The starting design is an antibody Fv directed at a BON domain-containing protein from Hyphomicrobiales.

Target sequence: MGALRHSIDQATAIQKDFEEAYANESGVVGIGISLNDKHDDLAINVQVSKQAIVQKLPKKFDGLDVVVDVVGAVRTF

Starting design: VH: EVQLVQSGAEVKKPGESLRISCKGSGYTFTDFSIEWVRQMPGKGLEWMGDIYPEESETTYSPSFQGHVTISADKSISTAYLQWSSLKASDTAMYYCARLDSEIGLAFGYWGQGTLVTVSS VL: DIVMTQTPLSLPVTPGEPASISCKSSQSLLLTSKGRYWLTWYLQKPGQSPQLLIYWGSYRASGVPDRFSGSGSGTDFTLKISRVEAEDVGVYYCQNSTFDSYTFGQGTKLEIK

Every structure and every effect on binding described here is computed, not measured in a laboratory. Residues are numbered sequentially along each chain, not by an antibody scheme.

The heavy-chain loops sit against the target helix spanning Q51 to K56. Heavy-chain Y52 lies against Q51, A52 and Q55, and heavy-chain S33 hydrogen-bonds to Q55. The light chain covers target A21, Y22 and E25, with its F99 bridging to I53, K56 and L57. Target K56 is held between the chains, flanked by heavy-chain L99, S101 and L105 and paired with light-chain D100.

## Step 1

Carrying heavy-chain E55->D and light-chain S33->A, T98->S and F99->Y, the binder is predicted to attach less firmly. No reliable pose emerges. Shortening E55 may break its salt bridge to target R75, and Y99 brings a hydroxyl into a partly nonpolar site, but the effects cannot be separated.

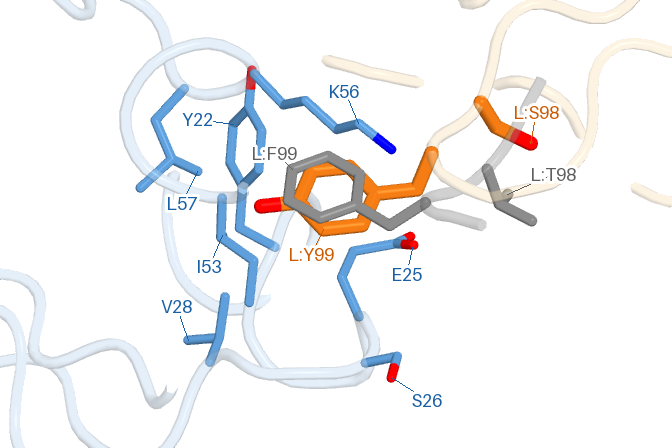
Light-chain F99->Y and T98->S near target Y22, E25 and K56, with old side chains gray, new ones orange and target residues blue. These views use one predicted model apiece and draw its polar contacts as dashes; the text counts only contacts that most of the models share.

## Step 2

Light-chain T98->K leaves predicted affinity about unchanged. Lysine rests against target E25 as threonine does, forming no salt bridge despite the opposite charge. Heavy-chain D50 gains one with target K56, without evident benefit, and the baseline stays.

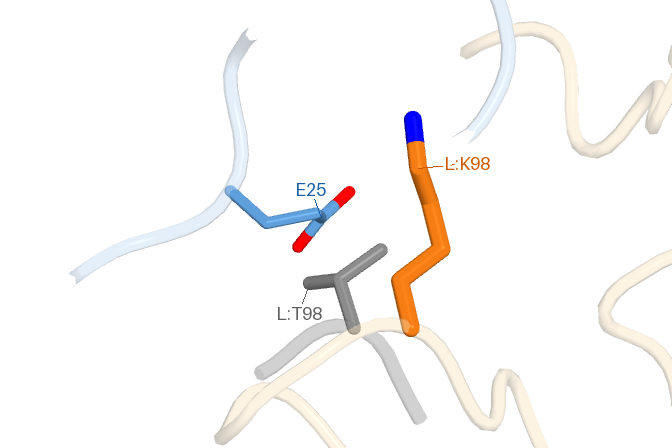
Light-chain T98->K beside target E25.

## Step 3

Light-chain T98->I renders the modelled binder less sticky toward the target. Isoleucine only grazes target E25, although the heavy-chain D50 salt bridge appears again. A wholly nonpolar side chain may suit this acidic neighbor less well than threonine or lysine.

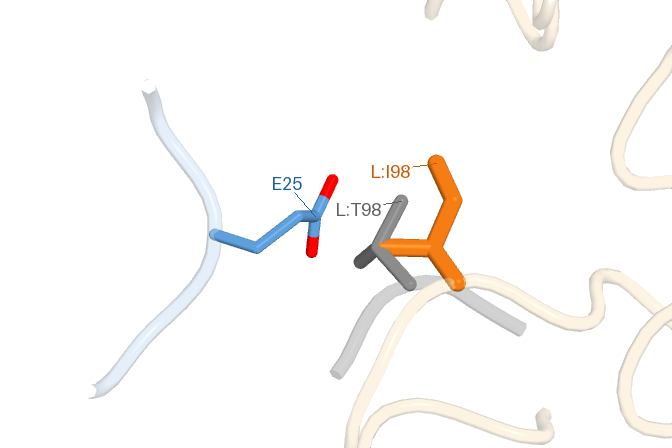
Light-chain T98->I beside target E25.

## Step 4

Relative to the baseline, heavy-chain L105->Y makes the predicted interaction much weaker. Leucine lies against target K56, whereas the tyrosine variant cannot be placed reliably. The space beside K56 may not accommodate a large polar ring.

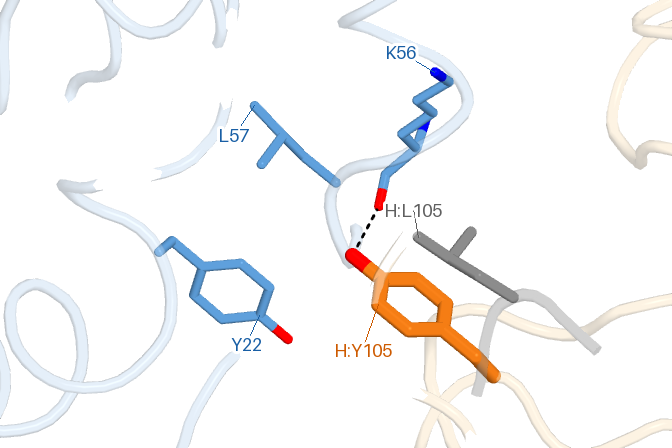
Heavy-chain L105->Y near target Y22, K56 and L57.

## Step 5

With heavy-chain S101->L and L105->I and light-chain L31->W and D100->Y, the binder is expected to attach far less firmly. Its pose is uncertain. The edits remove the salt bridge from D100 to target K56 and the hydroxyl of S101, which hydrogen-bonds to the target Q55 backbone, while adding bulk beside target A21. Any of these could contribute.

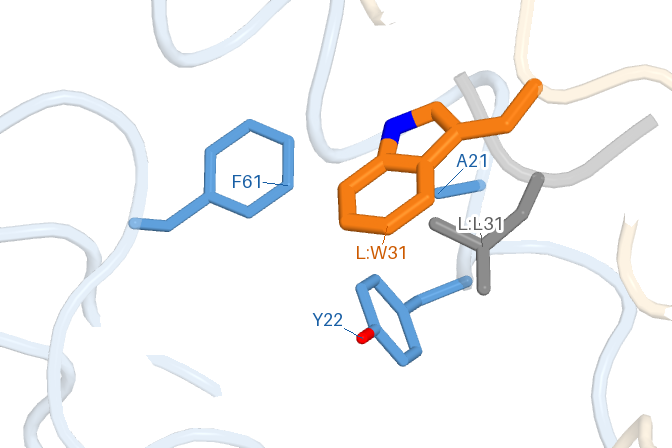
Light-chain L31->W near target A21, Y22 and F61, with the variant laid onto the earlier design's pose.

## Step 6

Heavy-chain S33->G, Y52->F, S101->N and L105->F together lower predicted affinity sharply. No dependable pose results. Glycine gives up the side-chain hydrogen bond to target Q55, and position 105 again receives a ring, though neither edit is isolated.

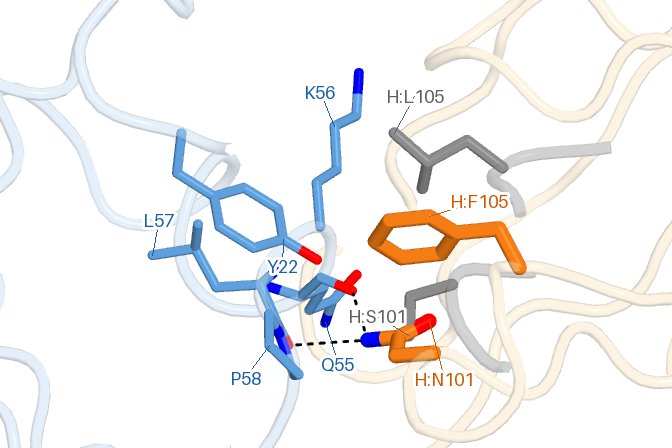
Heavy-chain S101->N and L105->F near target Q55, K56 and L57.

## Step 7

Heavy-chain Y52->R renders the binder far less sticky in the model, and its placement is unresolved. Tyrosine covers target Q51, A52 and Q55. A positive charge is plausibly a poor match for this uncharged patch, which has K50 and K56 on either side.

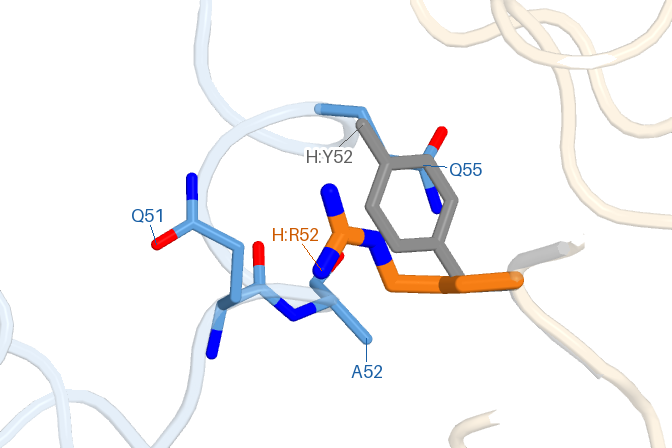
Heavy-chain Y52->R near target Q51, A52 and Q55, with the variant laid onto the earlier design's pose.

## Step 8

Heavy-chain S33->W makes the predicted interaction stronger and enters the baseline. In place of serine's hydrogen bond to target Q55, tryptophan bonds to the A52 backbone and lies against A52 and K56. The indole offers both a hydrogen-bond donor and a broad surface, which probably explains the gain.

The surroundings also shift. Heavy-chain E57 and light-chain R36 form salt bridges with target K50 and D62, respectively, and heavy-chain E102 reaches K59. Heavy-chain E55 leaves Q51, while E57 and S101 lose their hydrogen bonds to the A52 and Q55 backbones.

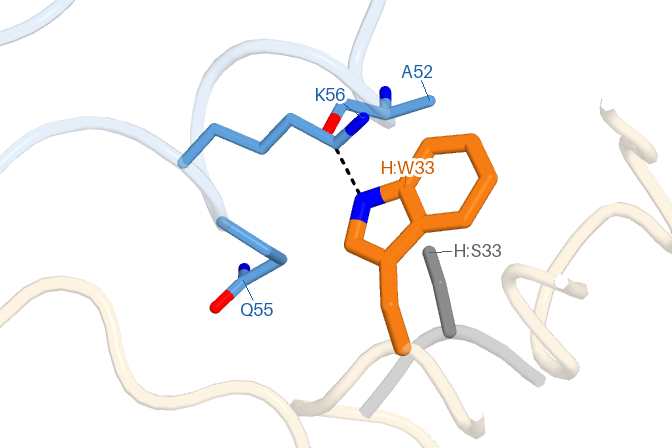
Heavy-chain S33->W against target A52, Q55 and K56.

## Step 9

Carrying heavy-chain Y52->I and L99->T and light-chain L31->I and F99->I, the binder is predicted to hold far less firmly. The model settles on no pose. Losing the rings that cover target Q51, A52 and Q55 on one side and Y22, E25 and K56 on the other may remove too much surface at once.

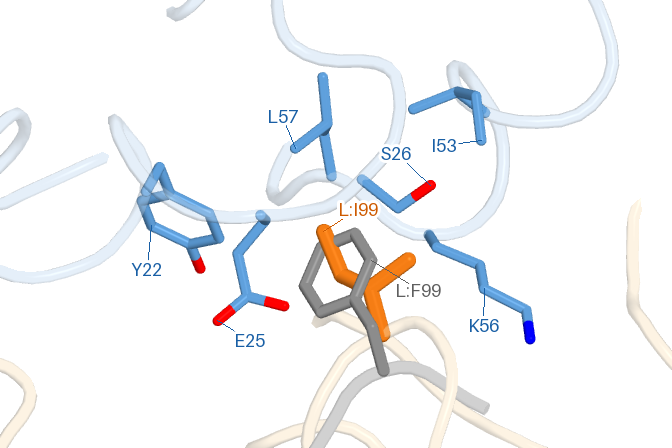
Light-chain F99->I near target Y22, E25 and K56.

## Step 10

Light-chain L31->A raises predicted affinity and joins the baseline. Leucine's side-chain contact with target A21 disappears, but the hydrogen bond between their backbones remains, and heavy-chain W33 now also reaches target Q55. The smaller residue may let the binder seat more comfortably.

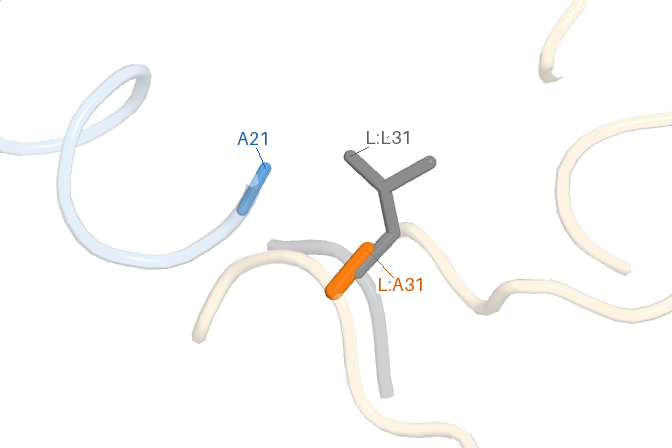
Light-chain L31->A beside target A21.

## Step 11

Light-chain W38->H leaves the modelled binder less sticky. Tryptophan touches target A21 and Y22, while histidine keeps only A21 and adds a hydrogen bond to its backbone. Light-chain F99 gains a backbone hydrogen bond to target E25, but light-chain S33 loses its bond to E20. In this setting, the losses appear to outweigh the gains.

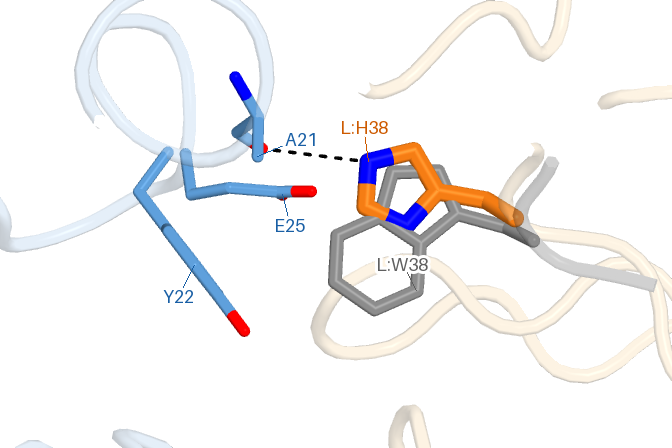
Light-chain W38->H near target A21, Y22 and E25.

## Step 12

Relative to the baseline, heavy-chain W33->V makes the computed interaction much weaker. Valine scarcely reaches target A52, Q55 and K56, and its side chain cannot hydrogen-bond. The contacts of heavy-chain E57 with target K50, heavy-chain E102 with K59 and light-chain T32 with D17 also lapse. New polar contacts from heavy-chain D50, Y52 and E57 do not compensate, which supports the indole's role as an anchor.

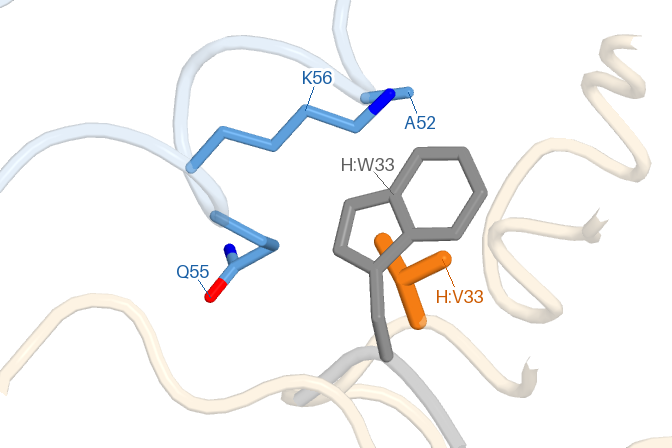
Heavy-chain W33->V near target A52, Q55 and K56.

## Step 13

With heavy-chain E57->F, S101->E and L105->W and light-chain F99->V, the binder is expected to attach far less firmly. No credible pose is found. The set removes the salt bridge to target K50, replaces the serine that now bonds to the L57 backbone, and reshapes the packing around K56, so the cause is unresolved.

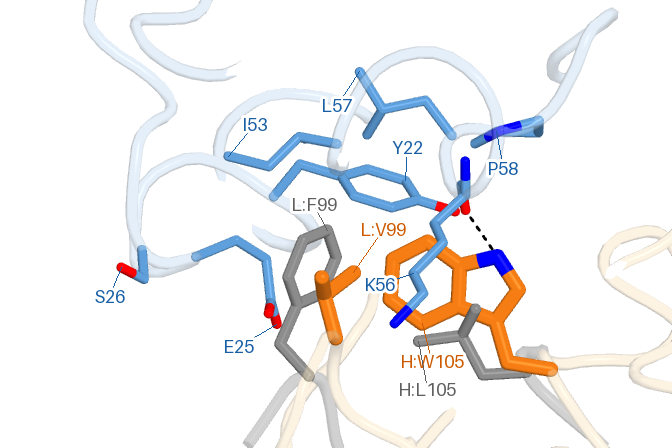
Light-chain F99->V and heavy-chain L105->W near target Y22, K56 and L57.

## Step 14

Heavy-chain Y52->M, S101->T and A106->M, together with light-chain W38->H, raise predicted affinity, and all pass into the baseline. M52 retains target A52 and Q55 but releases Q51. T101 keeps the contact with K56 and the hydrogen bond to the L57 backbone. Position 106 has no stable target contact before or after, and heavy-chain L99 draws away from K56.

H38 again bonds to the A21 backbone, and light-chain F99 to E25, this time without loss of the bond from light-chain S33 to E20. Since W38->H is unfavorable alone, it is either offset or helped by its companions. The contacts do not reveal which edit drives the gain.

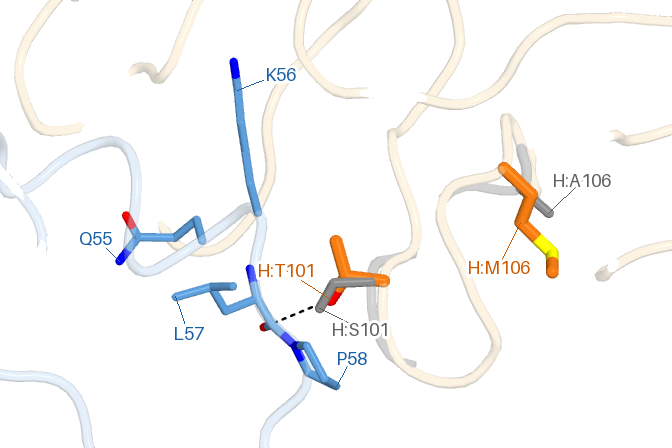
Heavy-chain S101->T and A106->M near target Q55, K56, L57 and P58.

## Step 15

Heavy-chain M52->L, E57->D, T59->K and T101->S render the binder far less sticky in the model. L52 loses target Q55, D57 keeps its salt bridge to K50 but not its packing, and S101 slips away from K56 and L57. Heavy-chain K59 places a positive charge near target K56, where threonine has no steady contact. Repulsion and reduced packing may both contribute, despite a new salt bridge from heavy-chain E102 to target K59.

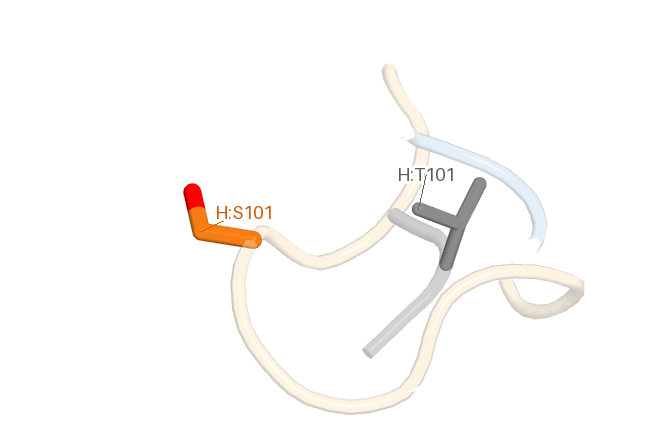
Heavy-chain T101->S, with the old binder laid onto the new pose and no target residue close enough to be drawn.

## Step 16

Heavy-chain L105->G with light-chain T32->V, R36->Y and F99->W makes the predicted interaction much weaker. The pose is undetermined. Tyrosine cannot replace the salt bridge from R36 to target D62, valine puts a nonpolar group beside D17, and tryptophan may overfill the site between Y22 and L57. These explanations remain unseparated.

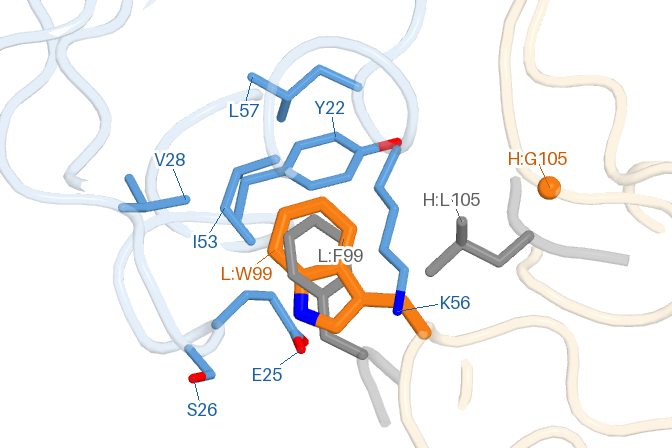
Light-chain F99->W and heavy-chain L105->G near target Y22, E25, K56 and L57.

## Step 17

Carrying heavy-chain M52->L, E55->Y and L99->W and light-chain H38->M, the binder is predicted to attach far less firmly. It has no trustworthy pose. Methionine cannot reproduce histidine's hydrogen bond to the target A21 backbone, and the new rings may crowd Q51 and K56.

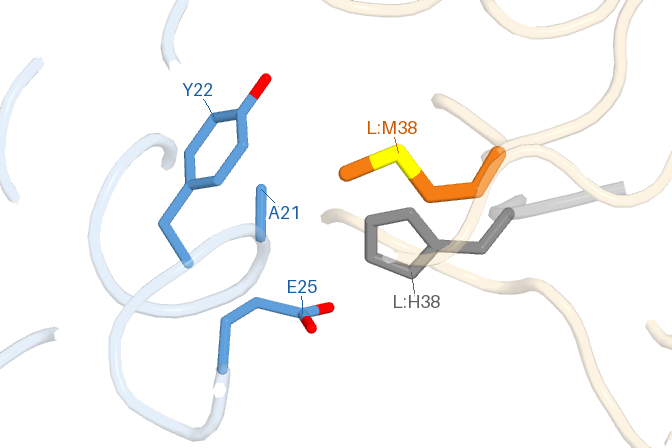
Light-chain H38->M near target A21, Y22 and E25.

## Step 18

Heavy-chain E55->N lowers predicted affinity. Glutamate lies against target Q51, whereas the shorter, neutral asparagine only brushes A52. Lost reach is a plausible cause, although charge may matter too.

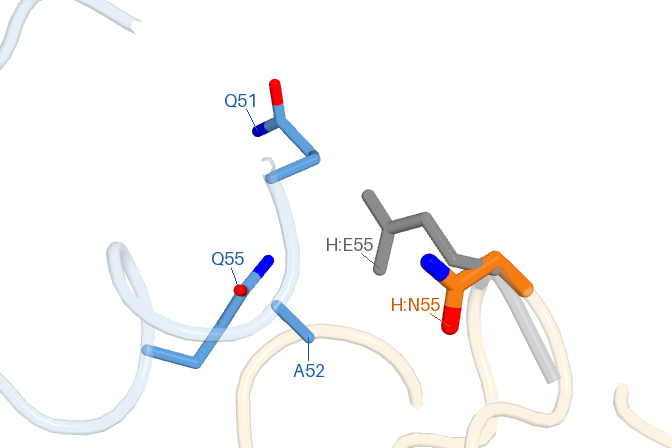
Heavy-chain E55->N near target Q51, A52 and Q55.

## What the target wants

The best design is the baseline from step 14. It carries heavy-chain S33->W, Y52->M, S101->T and A106->M and light-chain L31->A and W38->H. It is predicted to bind far more strongly than the start, with a confidently modelled interface.

Final design: VH: EVQLVQSGAEVKKPGESLRISCKGSGYTFTDFWIEWVRQMPGKGLEWMGDIMPEESETTYSPSFQGHVTISADKSISTAYLQWSSLKASDTAMYYCARLDTEIGLMFGYWGQGTLVTVSS VL: DIVMTQTPLSLPVTPGEPASISCKSSQSLLATSKGRYHLTWYLQKPGQSPQLLIYWGSYRASGVPDRFSGSGSGTDFTLKISRVEAEDVGVYYCQNSTFDSYTFGQGTKLEIK

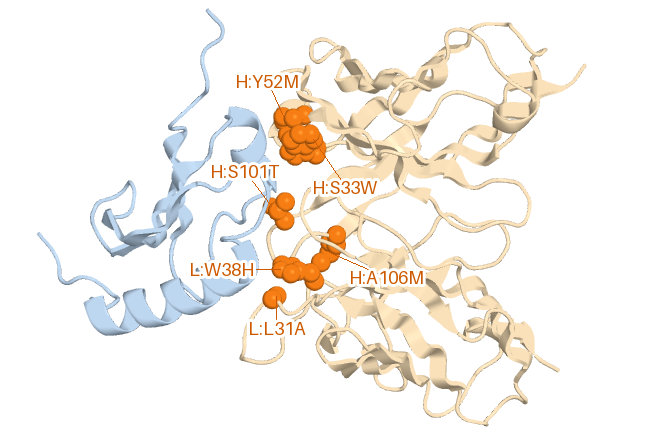
The whole final complex, with the target pale blue, the binder pale orange and side chains that differ from the start as orange spheres.

The predictions favor tryptophan at heavy-chain 33, covering target A52, Q55 and K56 and bonding to the A52 backbone, and a small residue at light-chain 31, whose backbone meets A21. Single edits support both, as well as glutamate at heavy-chain 55 beside Q51.

Other preferences rest on contacts and combined edits. They include an uncharged packing residue, methionine or tyrosine, at heavy-chain 52, a small hydroxyl side chain at heavy-chain 101 for the L57 backbone, and phenylalanine at light-chain 99 across Y22, E25, K56 and L57. Charges are complementary: heavy-chain E57 and light-chain D100 meet target K50 and K56, while light-chain K34 and R36 meet D17 and D62. Histidine at light-chain 38 is favored only in combination.

The predictions disfavor arginine at heavy-chain 52, valine at heavy-chain 33, tyrosine at heavy-chain 105 and isoleucine at light-chain 98. Every variant that replaces heavy-chain L105 or light-chain F99 is expected to bind less well, though mostly alongside other edits, so both are best retained.